Antibody Fv variants against a Roadblock/LAMTOR2 domain-containing protein

Target sequence: MQETLDALREIPHVISVEFLDKENNNTGLSFQQLSALLNKKSRLTLIGNEGCAVFFENKSSIFLVRTEANVNLGAIDLLIDSLKKRA

Starting heavy and light chains: VH: QVQLVQSGAEVKKPGASVKVSCKASGYTLTDHPMHWVRQAPGQGLEWMGRIDPFDGYTKYAPRLQDRVTMTRDTSTSTVYMELSSLRSEDTAVYYCAREEFDGLFGYIPLAYWGQGTTVTVSS VL: DVVMTQSPLSLPVTLGQPASISCKSSQSRLHSNGNNYFNWFQQRPGQSPRRLIYKASNLASGVPDRFSGSGSGTDFTLKISRVEAEDVGVYYCMQSFGNLFTFGQGTRLEIK

In silico complex, binder last:
């Protein structure tokens, strides 16, 4: 887990890797809404004009990767998918 | 209301270390990275690095990475910056600053600032 | 190393007149989306810095609309449409490319 979080932070154009608080977050979606949208999927990726937001779940926790434009989403996907295989 | 309250002024000799604290209130410390920025007398701002308080991940300015250490204590909602092997050039006001997001994609680096901590290194 | 160069370094302005501050990045190899990495801060005398502008042109919350930012690539400008007494201070540009923050030298704005 920690190795994956550190590796995500090293990808160019990644701004932050965040642990989402169940009670307070600034995403506009509650923890319950995010959990339902993920629904055992690997990740939820939102793409805006100025960057990306990638949500993923691990052991009942939800994490958020925020990025600027031109991030390598494939590299992010590979790292997140590696968590699922190691579980 | 987000507030960042820093520890008091310090006077140090060359070769010593200093550890400055920044206590966060008005939000959960682990939700946002904290940055440190310093300002030598009569000079501009210099970014020193950041810490992600939820797991302690750090990234430092390359020029300082051999001397700077950032840590946190989540139980007291406090981050720390320690600078070792002090030189007279390290005399500065040291600020903690927190980033902010305006919605999902609006990144505002260094949106909230502490009051500053004066560190004087006298030879 | 990235160097952010501001001009002018000293800017005396008459109250009510416009002001303009330029900032240039030394990294000519930056991507065309350099605006995403560009920010402006204000530091009033005796105070901590405060946010003004992010992503080159986005006004931070609580900043008066007489402030504006523009530019692209490596050349950026901060403008104040009508200078007020409270605008006295030092203005810094900053780039955040690669999650490394580099400030310009600062521009001191004074009322003449």
């Amino acid at each position: 887990m920690q190795e994956t979080l550190d590796a995500l932070r090293e990808i160019p154009h990644v701004i932050s890797v965040e642990f989402l608080d169940k009670e307070n977050n600034n995403t506009g979606l509650s923890f319950q809404q995010l959990s339902a949208l993920l629904n055992k999927k690997s990740r939820l990726t939102l793409i805006g004009n100025e960057g990306c937001a990638v949500f993923f779940e691990n052991k009942s926790s939800i994490f958020l990767v925020r990025t600027e434009a031109n991030v390598n989403l494939g590299a992010i996907d590979l790292l997140i998918d590696s968590l699922k295989k190691r579980a | 209301q987000v507030q960042l309250v820093q520890s008091g002024a310090e006077v140090k000799k060359p070769g010593a270390s200093v550890k400055v604290s920044c206590k966060a209130s008005g939000y959960t410390l682990t939700d946002h990275p904290m940055h440190w920025v310093r300002q030598a007398p009569g000079q501009g701002l210099e970014w020193m690095g950041r810490i992600d308080p939820f797991d302690g991940y750090t990234k430092y300015a390359p020029r300082l990475q051999d001397r700077v250490t950032m840590t946190r204590d989540t139980s007291t909602s406090t981050v720390y910056m320690e600078l070792s092997s002090l030189r007279s050039e390290d005399t500065a006001v040291y600020y903690c600053a927190r980033e902010e997001f305006d919605g999902l994609f609006g990144y505002i680096p260094l949106a909230y600032w502490g009051q500053g901590t004066t560190v004087t290194v006298s030879s | 190393d990235v160097v952010m160069t501001q001009s002018p370094l000293s800017l005396p302005v008459t109250l009510g007149q416009p002001a303009s501050i330029s900032c240039k990045s030394s990294q000519s190899r930056l991507h065309s989306n350099g605006n995403n990495y560009f920010n402006w801060f204000q530091q009033r005398p005796g105070q901590s810095p405060r946010r003004l502008i992010y992503k080159a042109s986005n006004l931070a919350s609580g900043v008066p609309d007489r402030f504006s930012g523009s530019g692209s690539g490596t050349d950026f400008t901060l403008k104040i449409s009508r200078v007020e007494a409270e605008d006295v201070g030092v203005y810094y540009c900053m780039q955040s490319f690669g999650n490394l923050f580099t400030f310009g030298q600062g521009t001191r704005l004074e009322i003449k």

The site spanned a target helix bearing Asp6, Arg9 and Glu10, strands bearing Ile15, Phe19, Leu46 and Arg66, and nearby loops. Heavy CDR2 met the helix, heavy CDR3 lay across the strands, and the light chain reached target Glu50 and Glu68. Numbering is sequential along each chain. All structures and binding outcomes here were computed, not measured.

Variant 1. Heavy Asp31Lys and Phe101Tyr were made in the starting design. Asp31 had sat near the like charge of target Asp21, and Phe101 against target Arg66. Predicted binding moved upward. Lys31 formed a salt bridge with target Asp21 and a hydrogen bond to the target Asn24 backbone, while Tyr101 kept its packing and bonded to target Ser16. Heavy Phe54 lost contact with target Leu5. The charge reversal, the added hydroxyl or both may have helped. This variant became the current lead.

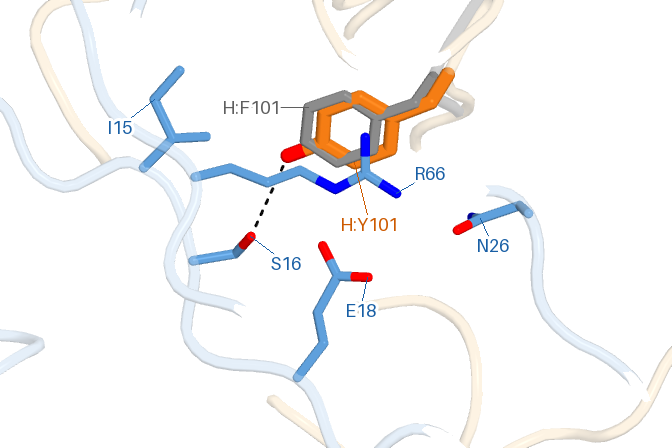
Heavy Phe101Tyr, with the old side chain gray, the new one orange, and target residues including Ser16 and Arg66 blue. In every panel, a dashed line is a polar contact in that particular model; the text follows the consensus of the predictions, so the two can differ.

Variant 2. Heavy Tyr57Glu was paired with light Asn99Ile. Tyr57 had rested on target Asp6 and Arg9 and hydrogen-bonded to Glu10; Asn99 had only grazed target Arg9, Val14 and Ile15. Relative to the current lead, predicted affinity was greatly lowered. No reliable pose emerged. A carboxylate near the helix's acidic residues was plausibly repelled, though neither replacement was isolated.

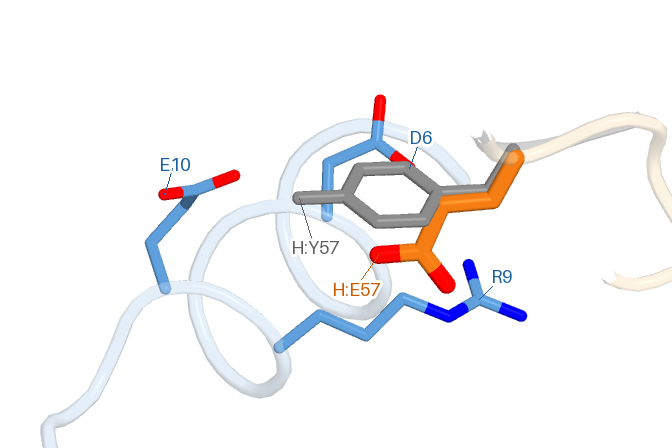
Heavy Tyr57Glu, laid onto the earlier pose beside target Asp6, Arg9 and Glu10.

Variant 3. Heavy Phe105Gly and light Asn99Leu were built from the current lead. Phe105 had covered target Leu46, Gly48 and Glu50 through Ala53, while Asn99 made only glancing contact. The variant was predicted to be much the weaker binder. It could not be placed with confidence. Removing the ring probably left this glycine-rich patch uncovered, although the leucine may have contributed.

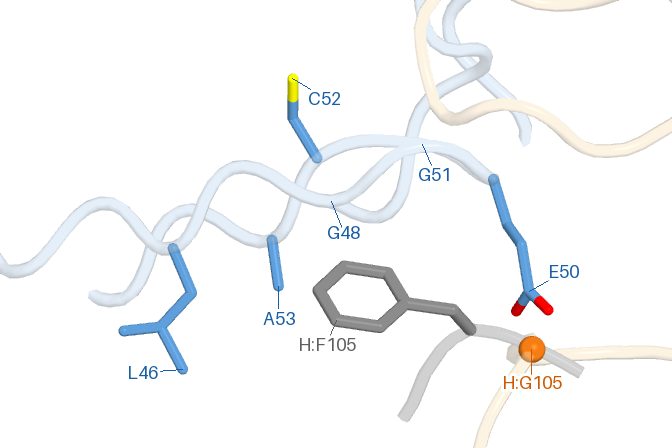
Heavy Phe105Gly, overlaid on the earlier pose near target Leu46, Gly48, Gly51 and Cys52.

Variant 4. Heavy Arg50Gln accompanied heavy Tyr57Asp. Arg50 had hydrogen-bonded to the backbone of target Ile15, and Tyr57 had lain along the helix. In the model, the pair appeared to leave the antibody far worse at binding. Its position was uncertain. Glutamine may have been too short for the backbone bond, and aspartate may have been repelled by target Asp6 and Glu10.

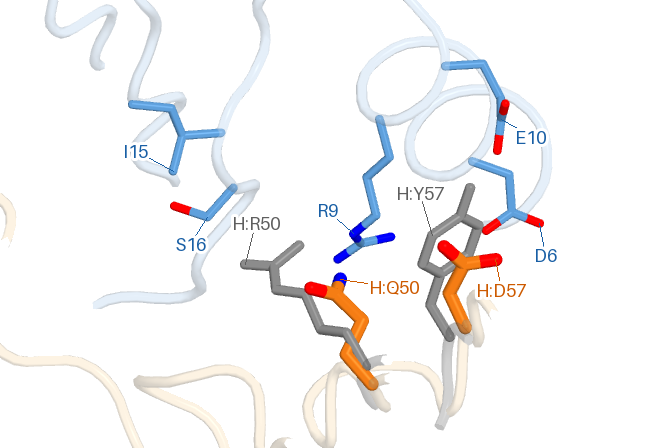
Heavy Tyr57Asp and Arg50Gln with target Asp6, Arg9, Glu10 and Ile15.

Variant 5. Heavy Tyr57His alone replaced the ring that touched target Asp6, Arg9 and Glu10. Its computed binding fell short of the current lead's. His57 stayed against target Arg9 and hydrogen-bonded to Asp6, but lost the packing on Asp6 and the bond to Glu10. Tyrosine's longer reach seemed to suit the helix better.

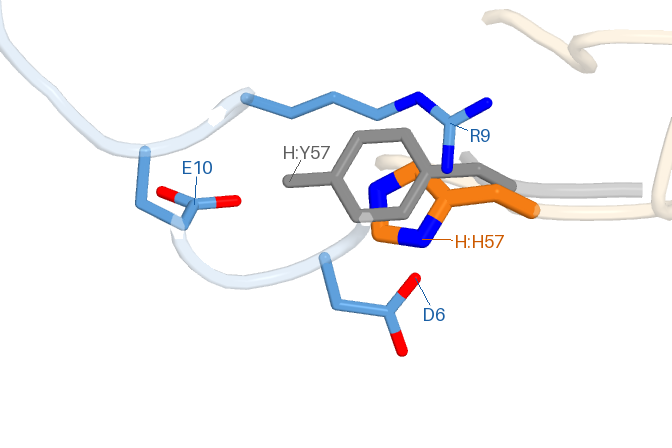
Heavy Tyr57His with target Asp6, Arg9 and Glu10.

Variant 6. Heavy Phe54Met was combined with heavy Tyr57Leu. Phe54 had leaned on target Phe19 and Phe63, and Tyr57 on the helix. According to the prediction, this variant bound far worse than the current lead. No dependable structure resulted. Hydrophobic bulk apparently could not stand in for the original aromatic side chain at one or both positions.

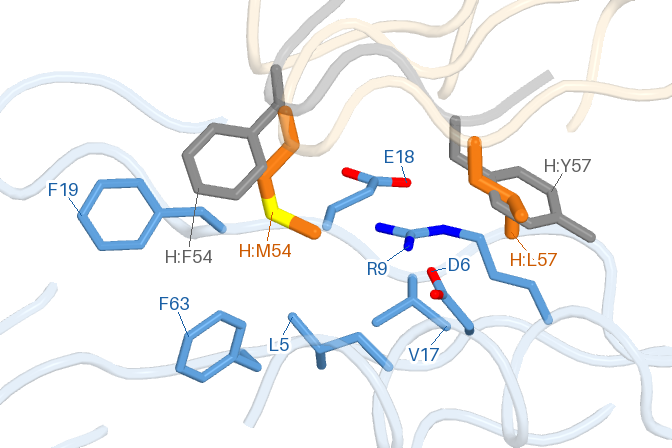
Heavy Phe54Met and Tyr57Leu with target Asp6, Arg9, Phe19 and Phe63.

Variant 7. Light Lys55Leu and Gly98Asn were introduced together. Lys55 had formed a salt bridge with target Glu50, and the Gly98 backbone had bonded to target Glu68. The direction of predicted binding was upward. Leu55 rested against target Glu50, as did light Tyr37. Asn98 kept the backbone bond, touched target Pro12 and hydrogen-bonded to the target His13 backbone. These additions presumably outweighed losing the salt bridge and the bond from heavy Lys31 to target Asn24. Both replacements were carried forward.

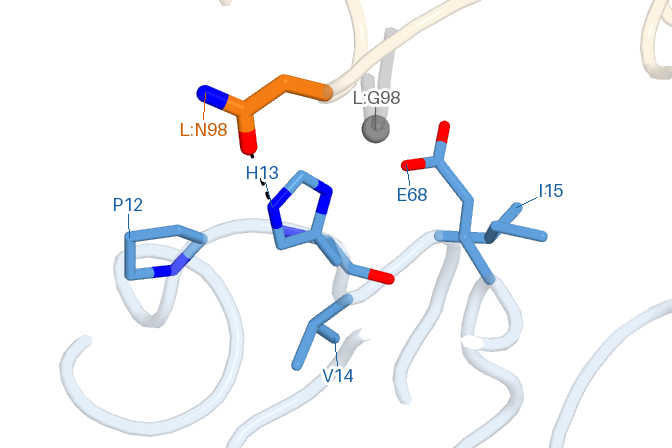
Light Gly98Asn with target Pro12, His13 and Glu68.

Variant 8. Heavy Phe54Leu was paired with light Ser32Asp. Phe54 had contacted target Phe19, whereas Ser32 had no consistent partner. Expected affinity was sharply lowered relative to the current lead. The model found no convincing pose. Lost ring-to-ring packing or an added negative charge could have been responsible.

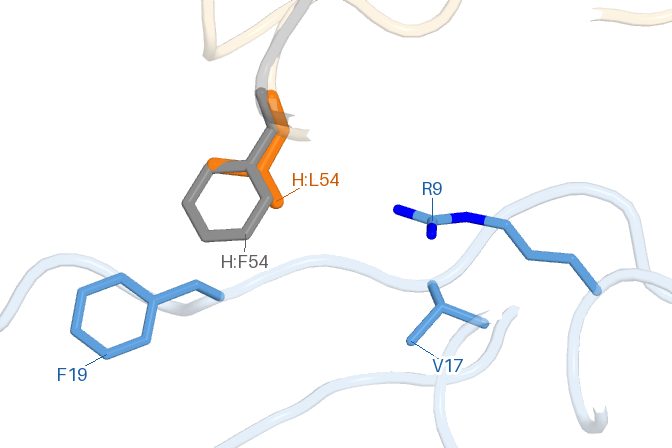
Heavy Phe54Leu, laid onto the earlier pose beside target Arg9, Val17 and Phe19.

Variant 9. Light Asn99Val was built from the current lead, where Asn99 hydrogen-bonded to the backbone of target Val14. The variant was predicted to be the stronger binder. Val99 settled against target Ile15. Light Tyr37 gained a bond to the target Ala69 backbone but stopped packing against Ile15 and Glu50, and light Asn98 left target Pro12. A compact nonpolar side chain probably suited the neighboring isoleucine. Val99 was kept.

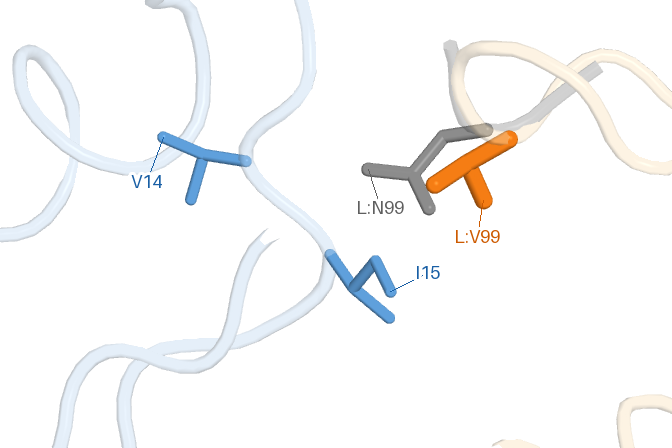
Light Asn99Val with target Val14 and Ile15.

Variant 10. Heavy Tyr57His was combined with heavy Leu104Val. Tyr57 had held the helix; Leu104 had touched target Thr27 and Ala53, its backbone bonding to target Arg66. In the model, the antibody appeared far worse at binding. No trustworthy pose was obtained. The histidine alone had cost less in an earlier lead, suggesting that the shorter, branched valine added to the loss.

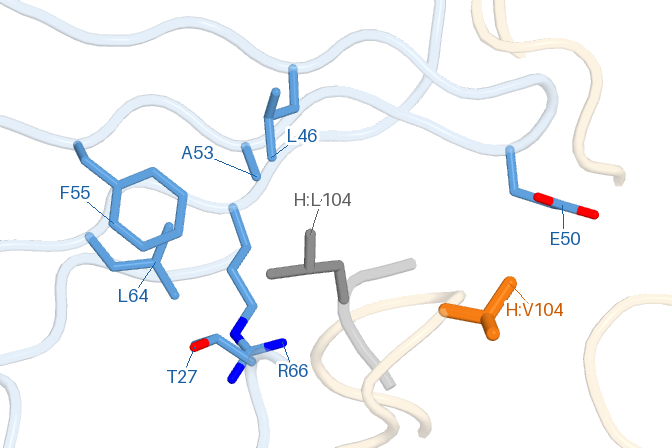
Heavy Leu104Val, overlaid on the earlier pose near target Thr27, Ala53 and Arg66.

Variant 11. Heavy Phe54Glu accompanied the light reversion Leu55Lys. Phe54 had sat against target Phe19, and Leu55 against target Glu50. Computed binding badly underperformed that of the current lead. Both new residues kept those contacts and Lys55 regained its salt bridge, while light Tyr37 lost its bond to target Ala69. A charge against a nonpolar ring was a likely cost, though the reversion may have shared the blame.

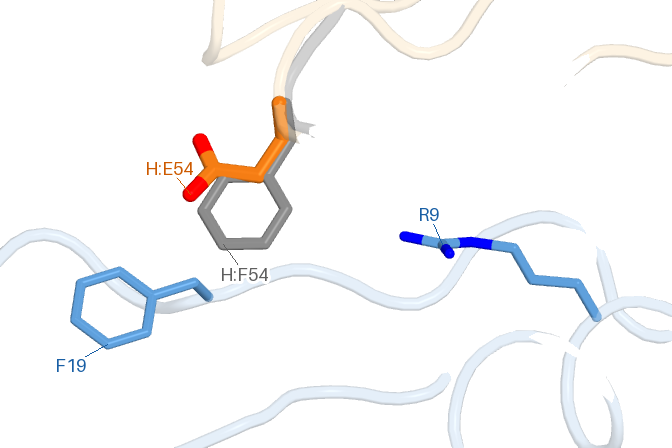
Heavy Phe54Glu with target Arg9 and Phe19.

Variant 12. Heavy Tyr107Phe was paired with light Asn98Gly. Tyr107 had lain against target Ile15, and Asn98 had bonded to target His13 and Glu68. The prediction had this variant binding far worse than the current lead. Its placement was unreliable. Glycine offered no side chain for the His13 bond, a plausible cost, but the contacts did not explain any role for the tyrosine hydroxyl.

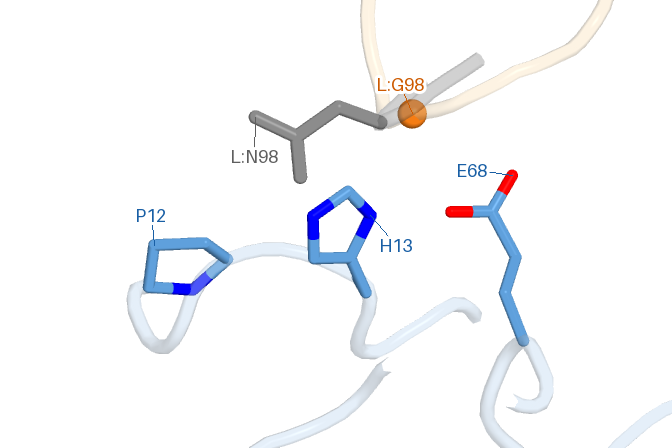
Light Asn98Gly with target Pro12, His13 and Glu68.

Variant 13. Heavy Tyr101Phe and light Asn98Gly restored two starting residues. Tyr101 had rested on target Arg66 with a backbone bond to Asn26; Asn98 had engaged target His13 and Glu68. Predicted binding moved steeply downward. Phe101 touched target Ile15 and Arg66, and Gly98 retained the bond to target Glu68. The bonds to target Asn26 and His13 disappeared, as did that from light Tyr37 to target Ala69. This thinner polar network probably mattered.

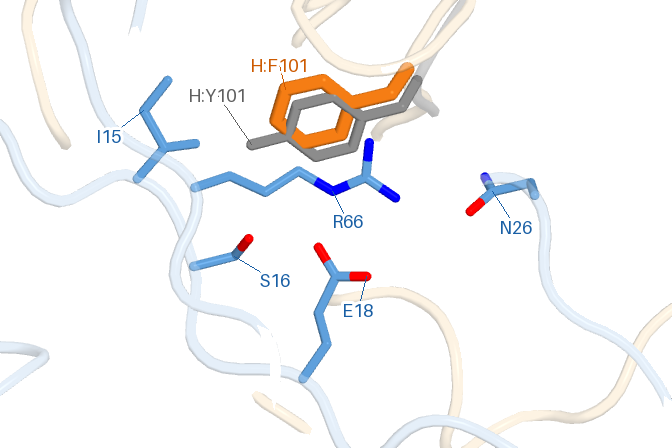
Heavy Tyr101Phe with target Ile15, Asn26 and Arg66.

Variant 14. Heavy Lys31Ile came with heavy Tyr101Phe. Lys31 had packed and formed a salt bridge with target Asp21, and Tyr101 had contacted target Asn26 and Arg66. Modelled affinity was much lower than the current lead's. The pose shifted, leaving Ile31 without a stable partner and Phe101 against target Thr27. The salt bridge, the tyrosine or both may have held the antibody in register.

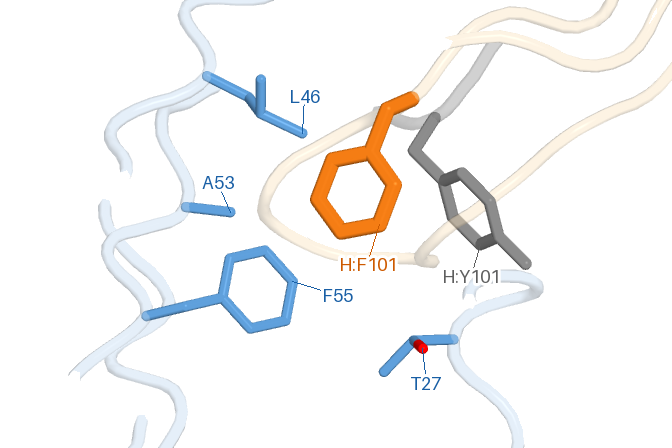
Heavy Tyr101Phe, with the old binder laid onto the new pose near target Thr27, Leu46, Ala53 and Phe55.

Variant 15. Heavy His32Tyr was built from the current lead, in which His32 made no lasting target contact. The variant was predicted to be by far the weaker binder. No credible pose emerged, and the contacts did not explain the loss. The larger ring may have disturbed neighboring binding loops.

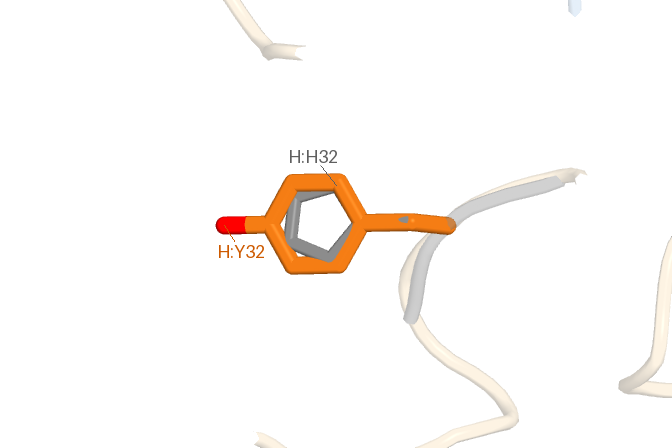
Heavy His32Tyr, laid onto the earlier pose, with no target residue close enough to draw.

The best design was variant 9, carrying heavy Asp31Lys and Phe101Tyr with light Lys55Leu, Gly98Asn and Asn99Val. Its interface was confidently modelled, and its predicted binding was far better than the start's.

Final sequences: VH: QVQLVQSGAEVKKPGASVKVSCKASGYTLTKHPMHWVRQAPGQGLEWMGRIDPFDGYTKYAPRLQDRVTMTRDTSTSTVYMELSSLRSEDTAVYYCAREEYDGLFGYIPLAYWGQGTTVTVSS VL: DVVMTQSPLSLPVTLGQPASISCKSSQSRLHSNGNNYFNWFQQRPGQSPRRLIYLASNLASGVPDRFSGSGSGTDFTLKISRVEAEDVGVYYCMQSFNVLFTFGQGTRLEIK

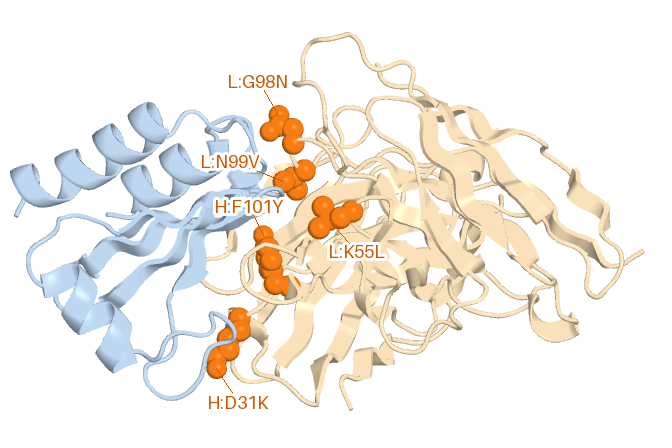
The whole final complex, with the target pale blue, the binder pale orange and side chains that differ from the start as orange spheres.

On the heavy chain, the predictions favored Tyr57 along the target helix, Phe54 against target Phe19, and nonpolar Leu104 and Phe105 over the strands. They also favored positive Lys31 facing target Asp21, and Tyr101 on target Arg66. Heavy Asp52 and Asp55 formed salt bridges with target Arg9 but were never varied. On the light chain, they favored compact, nonpolar Val99 beside target Ile15, with Asn98 bonding to the target His13 backbone and Leu55 against target Glu50. Of these preferences, only heavy Tyr57 and light Val99 were isolated; the rest came from paired replacements.

The predictions argued against acidic or nonaromatic side chains at heavy 54 and 57, against trimming heavy Arg50 or the CDR3 contact residues, and against tyrosine at heavy 32, even though that position had no regular contact with the target.